Engineer: The target is a flavodoxin-like domain-containing protein from Actinomycetes.

Target sequence: MRTLIVVESYFGNTTEVARTLAEHLEPARVVPVAEAPTEIPIDVDLLLVGAPTHDFSLPSANTRKQALDKGGHGQGPGVREWIASLTPRDLPVHTFDTSHAKRLSGSAARAAAKALKRRGFRPTRGPSFHVHGRSGPLEEGQLRRVQEWAAALVDGHRP

Starting binder: MSLFEELKEIFKKHEGDLEEFEEEIKEEKDEKGFITKKIKEAIEEGEDDISEEFKEDLKKLLEKENQ

Folding the sequences together gives this model.
């Protein structure tokens, strides 16, 4: 099983989730969204899409600018724009996000799944992993949740 | 326009997803109190995830409800 993990991240939290997933999903590749292909390579068997939750949804140009103004690091358009440019392909797709535990509504994983479905994919909405504040860290136990989800993905997609 | 309808307009403006919150409201007896509490929590605890313009709209909504 070859996994492609496309990630948008400004303070390292969502990247940390993605790298932990990749460690348990070998062979797997973590790609920043700015470098992600718009045609998913035919040798990819599983696509994971991750982003931080901004404005109860996916990051926008405005929220990305504000993240950068507050010390975040990142470049270019994000998952919202990347999904809009994708060529549809029939493969398993799961979304995930980083979010505050007590957010009012919505999540980036939910918004990404809806966008992927509109784009012609058949995604499954994955978990929200909880962070403390702007720059994290991930809340206690969240990396264990990431490992458990990776194991479930392996079991669900065994050849 | 009710408090919830004004909240929906703010979320629409900022492309936020309110659908899960709509489901929670259906289970609450004090709709206005519940909404007000959740907005205050989001502003104070979700500051990094919420754009300045979105926060300002939410703050204005709270101020209107105190009158």
């Amino acid at each position: 099983m070859r996994t492609l993990i496309v990630v948008e991240s400004y303070f390292g939290n969502t990247t940390e989730v993605a790298r932990t997933l990749a460690e348990h999903l070998e062979p797997a590749r973590v790609v920043p969204v700015a470098e992600a292909p718009t045609e998913i390579p035919i040798d990819v068997d599983l696509l994971l899409v991750g982003a931080p939750t901004h404005d109860f949804s996916l990051p926008s140009a405005n929220t990305r600018k504000q993240a950068l103004d507050k010390g975040g690091h990142g470049q270019g358009p994000g998952v919202r724009e990347w999904i809009a440019s994708l060529t549809p392909r029939d493969l398993p797709v799961h979304t995930f996000d980083t979010s505050h535990a007590k957010r009012l509504s919505g999540s980036a994983a939910r918004a990404a799944a809806k966008a992927l479905k509109r784009r012609g994919f058949r995604p499954t909405r994955g978990p929200s992993f909880h962070v403390h504040g702007r720059s994290g860290p991930l809340e206690e136990g969240q990396l264990r949740r990431v490992q458990e989800w990776a194991a479930a993905l392996v079991d669900g997609h065994r050849p | 326009m009710s408090l919830f309808e004004e909240l929906k307009e703010i979320f629409k403006k900022h492309e936020g997803d309110l659908e899960e919150f709509e489901e929670e409201i259906k289970e609450e007896k004090d709709e206005k109190g519940f909404i007000t509490k959740k907005i205050k929590e989001a502003i104070e605890e979700g500051e990094d995830d919420i754009s300045e313009e979105f926060k300002e709209d939410l703050k204005k909504l709270l101020e209107k409800e105190n009158q």

Analyst: All the complexes are modelled, so structures and binding outcomes alike are predictions, not measurements.

Engineer: What does the first trial, Asp48His/Ile50Gln in a binder loop, do?

Analyst: Predicted affinity is about the same, so the starting design remains the baseline. His48 still lies against the target's Gly133 and Arg134, but lacks the aspartate's salt bridge and hydrogen bond to that arginine. Gln50 touches target Phe56, as isoleucine does.

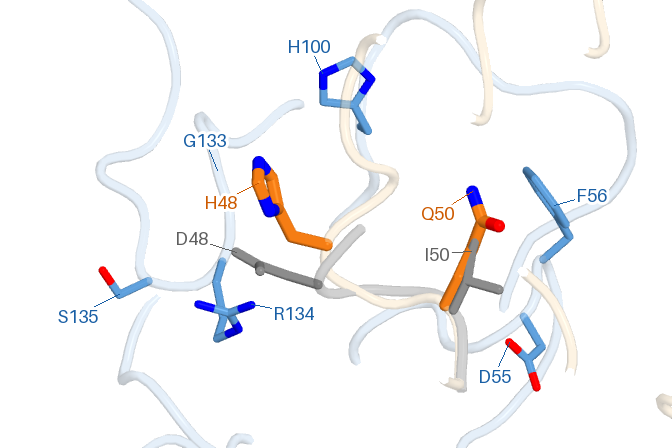
Asp48His/Ile50Gln near target Phe56, Gly133 and Arg134, with old side chains gray, new ones orange and target residues blue. Dashes in these pictures mark polar contacts in a single prediction; the text goes by what most predictions agree on, which may be fewer bonds.

Engineer: And Asp17Gln, in the loop after helix 1?

Analyst: Computed binding hardly moves, and the baseline stands. The neutral glutamine gives up a salt bridge to target Arg110 and a backbone hydrogen bond to Gly106. It instead bonds to the target's Phe56 backbone and touches Ser57 and Ala111, which may compensate.

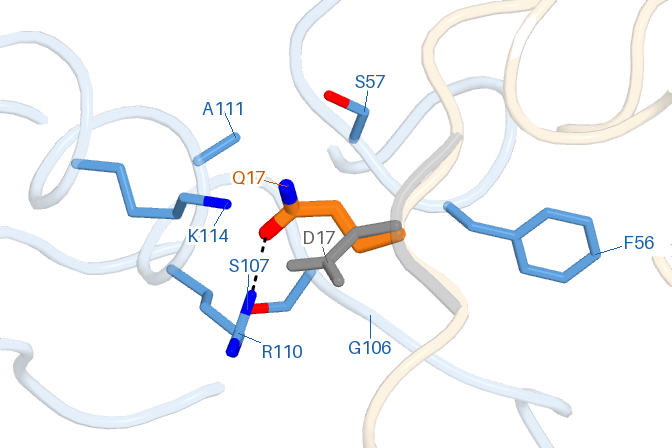
Asp17Gln with target Phe56, Ser57, Gly106, Arg110 and Ala111.

Engineer: What happens with Asp49Phe, in the loop before helix 4?

Analyst: Predicted affinity is higher, making this the new baseline. The backbone hydrogen bond to target Asp55 survives, while the side chain leaves the target's Thr53 for His100, Val131, Gly133 and Arg134. The ring probably helps by covering a patch that the small, charged aspartate leaves open.

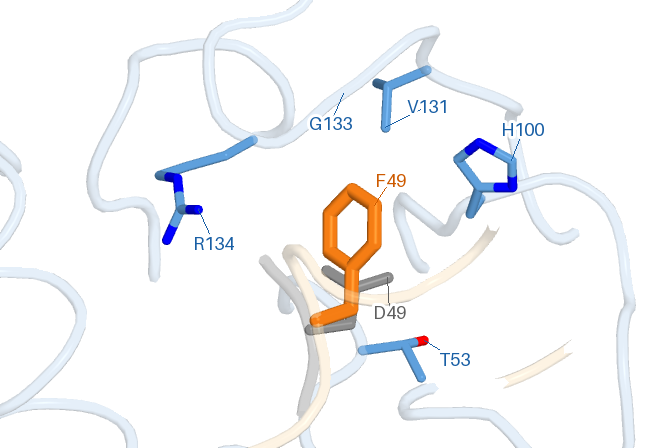
Asp49Phe among target Thr53, His100, Val131, Gly133 and Arg134.

Engineer: How does Glu53Ala in helix 4 fare?

Analyst: It brings a predicted loss and is dropped. Glutamate hydrogen-bonds to Asn62 and Gln66 on a target helix. Alanine's methyl group cannot, which likely explains the cost.

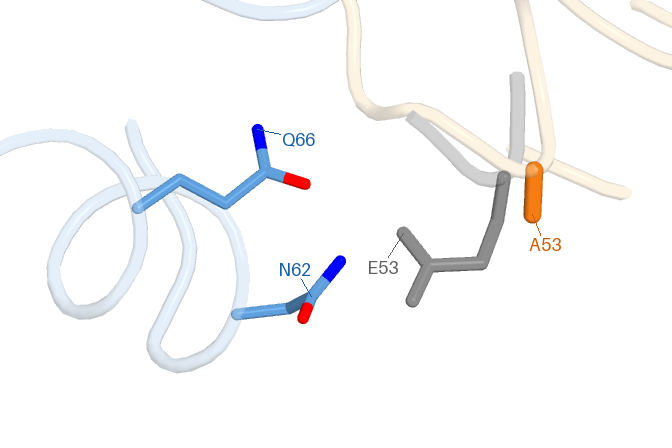
Glu53Ala opposite target Asn62 and Gln66.

Engineer: What about Glu20Trp in helix 2?

Analyst: Computed binding goes down, so Glu20 stays. The glutamate pairs with target Arg125, rests against Arg110 and hydrogen-bonds to the Gly106 backbone. Tryptophan lies across target Phe56 and Leu104 through Gly106, apparently a poor exchange for an acid near arginines. The binder's Phe49 also loses touch with target His100 and Val131.

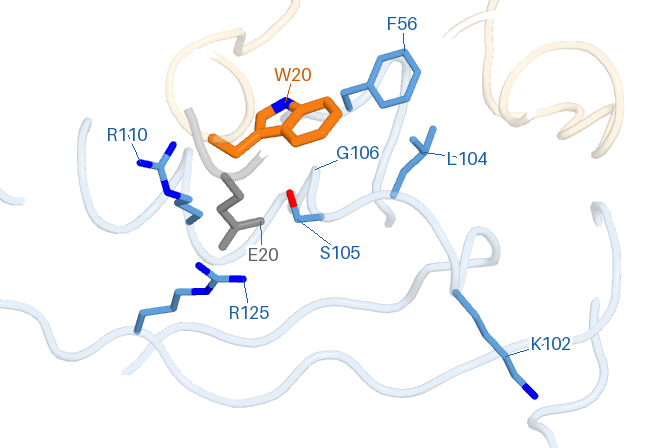
Glu20Trp with target Phe56, Leu104, Gly106, Arg110 and Arg125.

Engineer: And His14Lys/Phe49Tyr together?

Analyst: Predicted affinity is lower, and neither edit is kept. Position 14, in helix 1, only grazes target Asp55 with either residue. Tyr49 shifts from the target's His100, Val131 and Gly133 toward His54, Gln66 and Ala67. Its hydroxyl may not suit the original patch, though this trial cannot separate the edits.

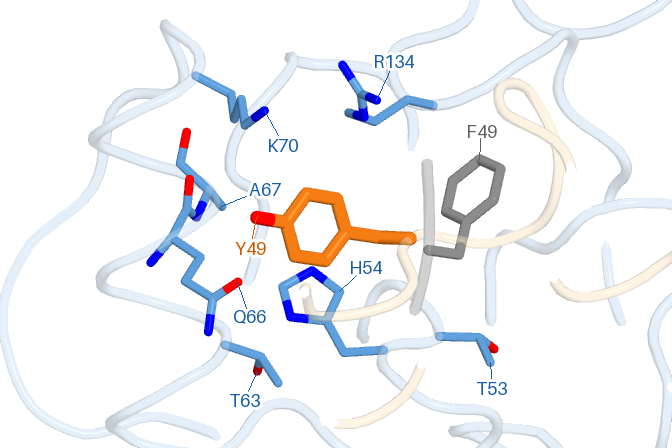
Phe49Tyr with target His54, Gln66, Ala67 and Arg134.

Engineer: What does Glu53Tyr give?

Analyst: A predicted loss, leaving the baseline unchanged. Tyrosine finds no lasting contact to replace the hydrogen bonds to target Asn62 and Gln66, and binder Glu52 loses its salt bridge to target Lys70. With both small and large replacements falling short, glutamate's hydrogen bonding seems to be what counts.

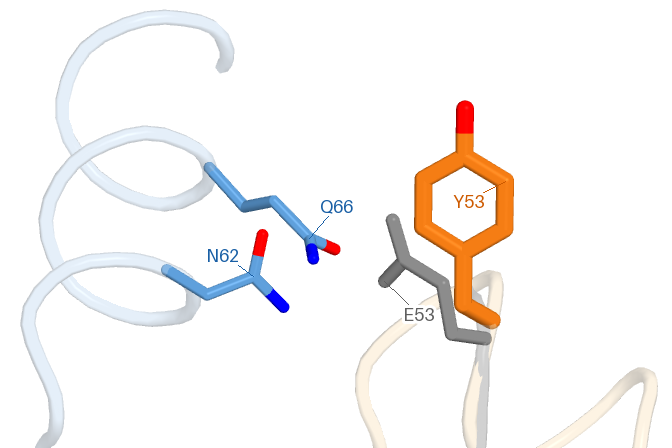
Glu53Tyr beside target Asn62 and Gln66.

Engineer: How about Phe11Tyr in helix 1?

Analyst: Computed binding goes down sharply, so Phe11 remains. Either ring meets target Phe56 and Leu104, and tyrosine adds a hydrogen bond to the Ser105 backbone. However, binder Asp17 and Glu20 lose their bonds to target Ser105 and Gly106, respectively. Burying a hydroxyl here may cost more, in shed water and disturbed neighbours, than its bond repays.

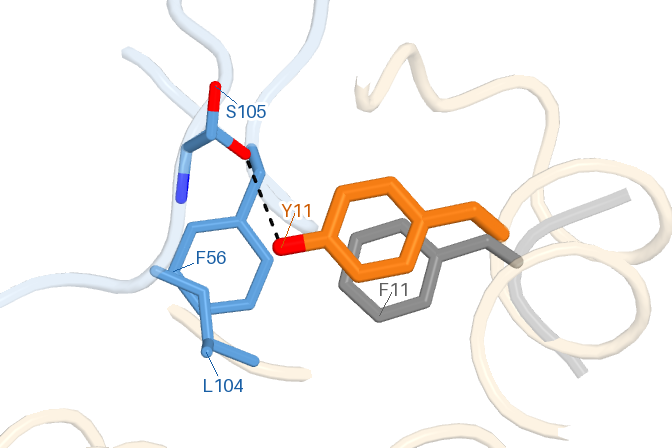
Phe11Tyr with target Phe56, Leu104 and Ser105.

Engineer: What comes of Gly46Val/Ile50Leu?

Analyst: A predicted gain, and both edits enter the baseline. Gly46 in helix 3 has no stable partner, whereas valine reaches target His100 and Ser105. Leu50 keeps isoleucine's contact with target Phe56. Added surface from valine, a better fit from leucine, or both could be responsible.

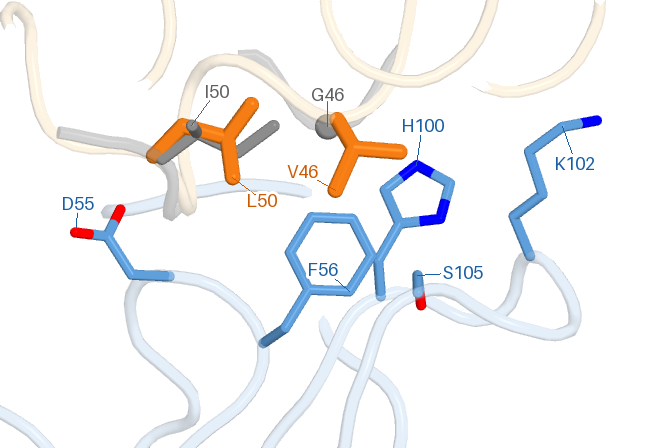
Gly46Val/Ile50Leu near target Phe56, His100 and Ser105.

Engineer: And the loop edits Glu15Gly/Phe49Asp?

Analyst: Predicted affinity is lower, so both are discarded. Gly15 keeps the backbone hydrogen bond to target Ser57 but has no side chain to pair with Arg80. Asp49 hydrogen-bonds to target His100, yet gives up the ring's contacts with Ser99, Val131 and Gly133. Either change could contribute.

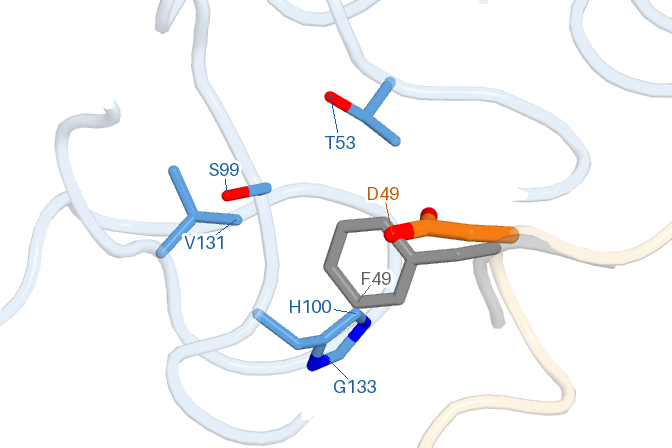
Phe49Asp with target Ser99, His100, Val131 and Gly133.

Engineer: What does Glu20Asp do?

Analyst: Computed binding goes down, and glutamate is retained. Aspartate still pairs with target Arg125 and picks up Ser105 and Gly106, but loses the salt bridge and packing with Arg110. Tryptophan also loses that arginine, suggesting that this position needs reach as well as charge.

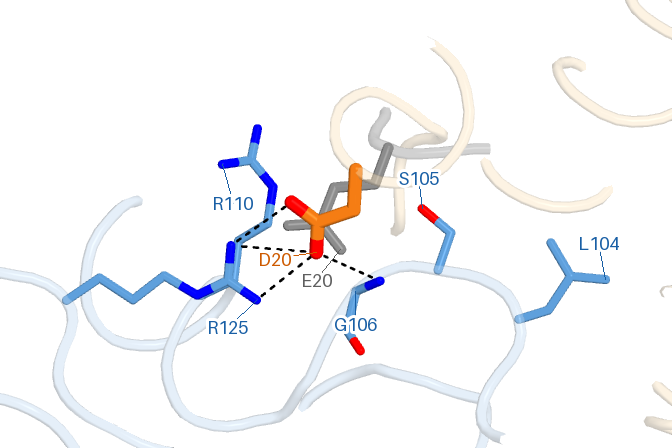
Glu20Asp near target Ser105, Gly106, Arg110 and Arg125.

Engineer: What about Phe49Asp alone?

Analyst: It is a predicted loss, so Phe49 stays. Aspartate touches and hydrogen-bonds to target His100, but Ser99, Val131 and Gly133 are again left behind. This edit is thus harmful without Glu15Gly, whose own effect remains unknown.

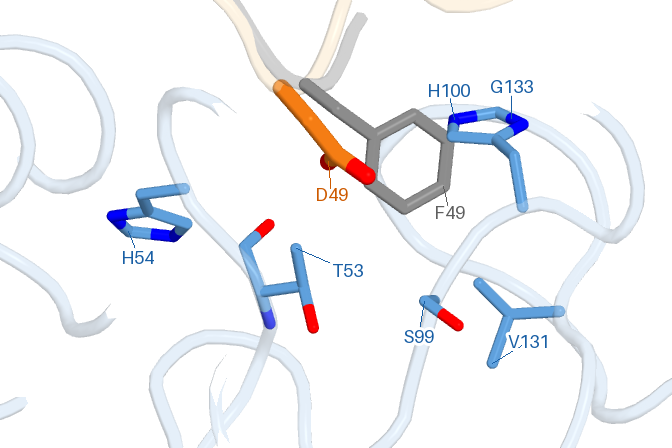
Phe49Asp beside target Thr53, Ser99, His100, Val131 and Gly133.

Engineer: How does Glu15Asp turn out?

Analyst: Computed binding goes up, and Asp15 joins the baseline. Both acids make the same kinds of contact with target Ser57 and Arg80, so those do not explain the gain. The shorter side chain may subtly reseat the binder: its Phe11 gains target Leu104 and Ser105, while its Glu24 lets go of target Arg103 and Leu104. Similar shifts accompany losing edits, though.

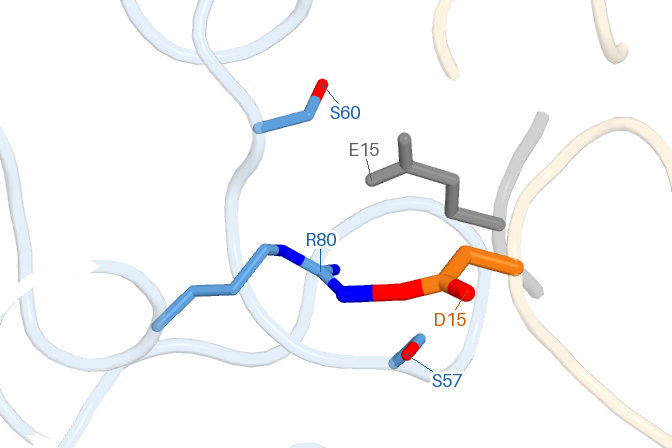
Glu15Asp with target Ser57, Ser60 and Arg80.

Engineer: And Leu50Ile, which restores the starting residue?

Analyst: Predicted affinity is much lower, so leucine is kept. Both isomers touch target Phe56, but with isoleucine, binder Val46 parts from target Lys102, and binder Phe21 loses its hydrogen bond to target Ser105. Branching nearer the backbone may alter how the loop sits. Leu50 evidently matters in this baseline, although the contacts hardly account for so large an effect.

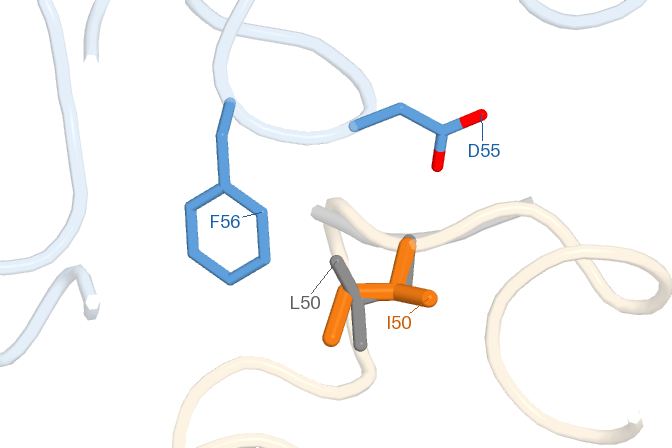
Leu50Ile next to target Asp55 and Phe56.

Engineer: What follows from Lys38Arg in helix 3?

Analyst: Computed binding is essentially level, and the baseline keeps lysine. Both side chains rest on target Leu104. Arginine adds a hydrogen bond to the target's Arg103 backbone, which perhaps merely replaces one made with water.

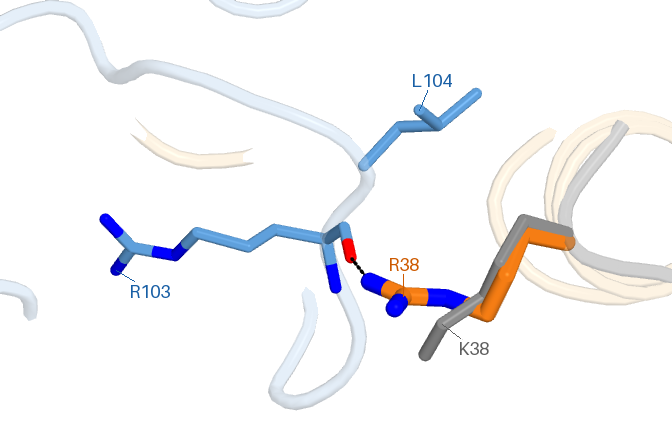
Lys38Arg beside target Arg103 and Leu104.

Engineer: How does Phe49Leu do?

Analyst: It produces a large predicted loss and is not kept. Leucine still reaches target His100, Gly133 and Arg134, but misses Val131 and loses the backbone hydrogen bond to Asp55. Being hydrophobic appears insufficient; the broad, flat ring may both span the patch and position the loop.

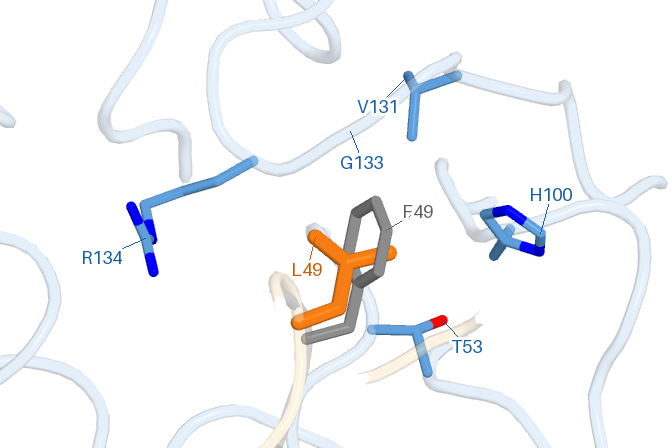
Phe49Leu among target His100, Val131, Gly133 and Arg134.

Engineer: Which design is best overall?

Analyst: The one carrying Glu15Asp/Gly46Val/Asp49Phe/Ile50Leu. Its predicted affinity is far higher than the starting design's, and its interface is modelled with confidence.

Final binder: MSLFEELKEIFKKHDGDLEEFEEEIKEEKDEKGFITKKIKEAIEEVEDFLSEEFKEDLKKLLEKENQ

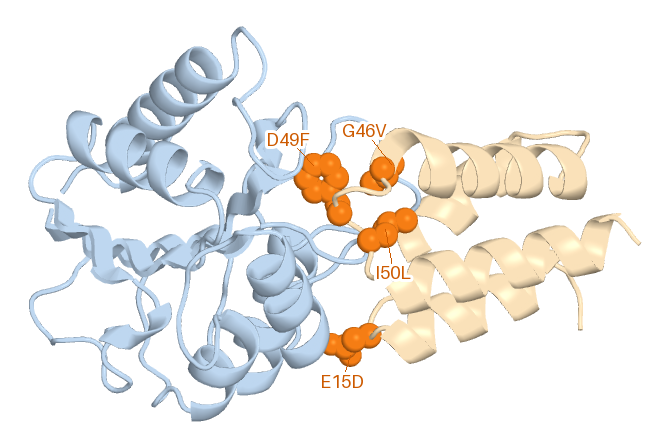
The whole final complex, with the target pale blue, the binder pale orange and the side chains from Glu15Asp/Gly46Val/Asp49Phe/Ile50Leu as orange spheres.

Engineer: What does this target want from a binder?

Analyst: The predictions favor a precisely shaped nonpolar centre. That means phenylalanine at binder position 11 against target Phe56 and Leu104, leucine at 50 against target Phe56, and phenylalanine at 49 across target His100, Val131, Gly133 and Arg134. Binder Val46 adds packing, though its contribution is never isolated.

Around that centre, they favor acids of suitable length: aspartate at binder position 15 facing target Arg80, glutamate at 20 reaching target Arg110 and Arg125, and glutamate at 53 hydrogen-bonding to target Asn62 and Gln66.

They disfavor tyrosine at binder position 11, leucine at 49 and isoleucine at 50 most strongly, conservative as those swaps look. They also count against aspartate at 49, aspartate or tryptophan at 20, and alanine or tyrosine at 53. An extra hydrogen bond alone is no promise of a predicted gain.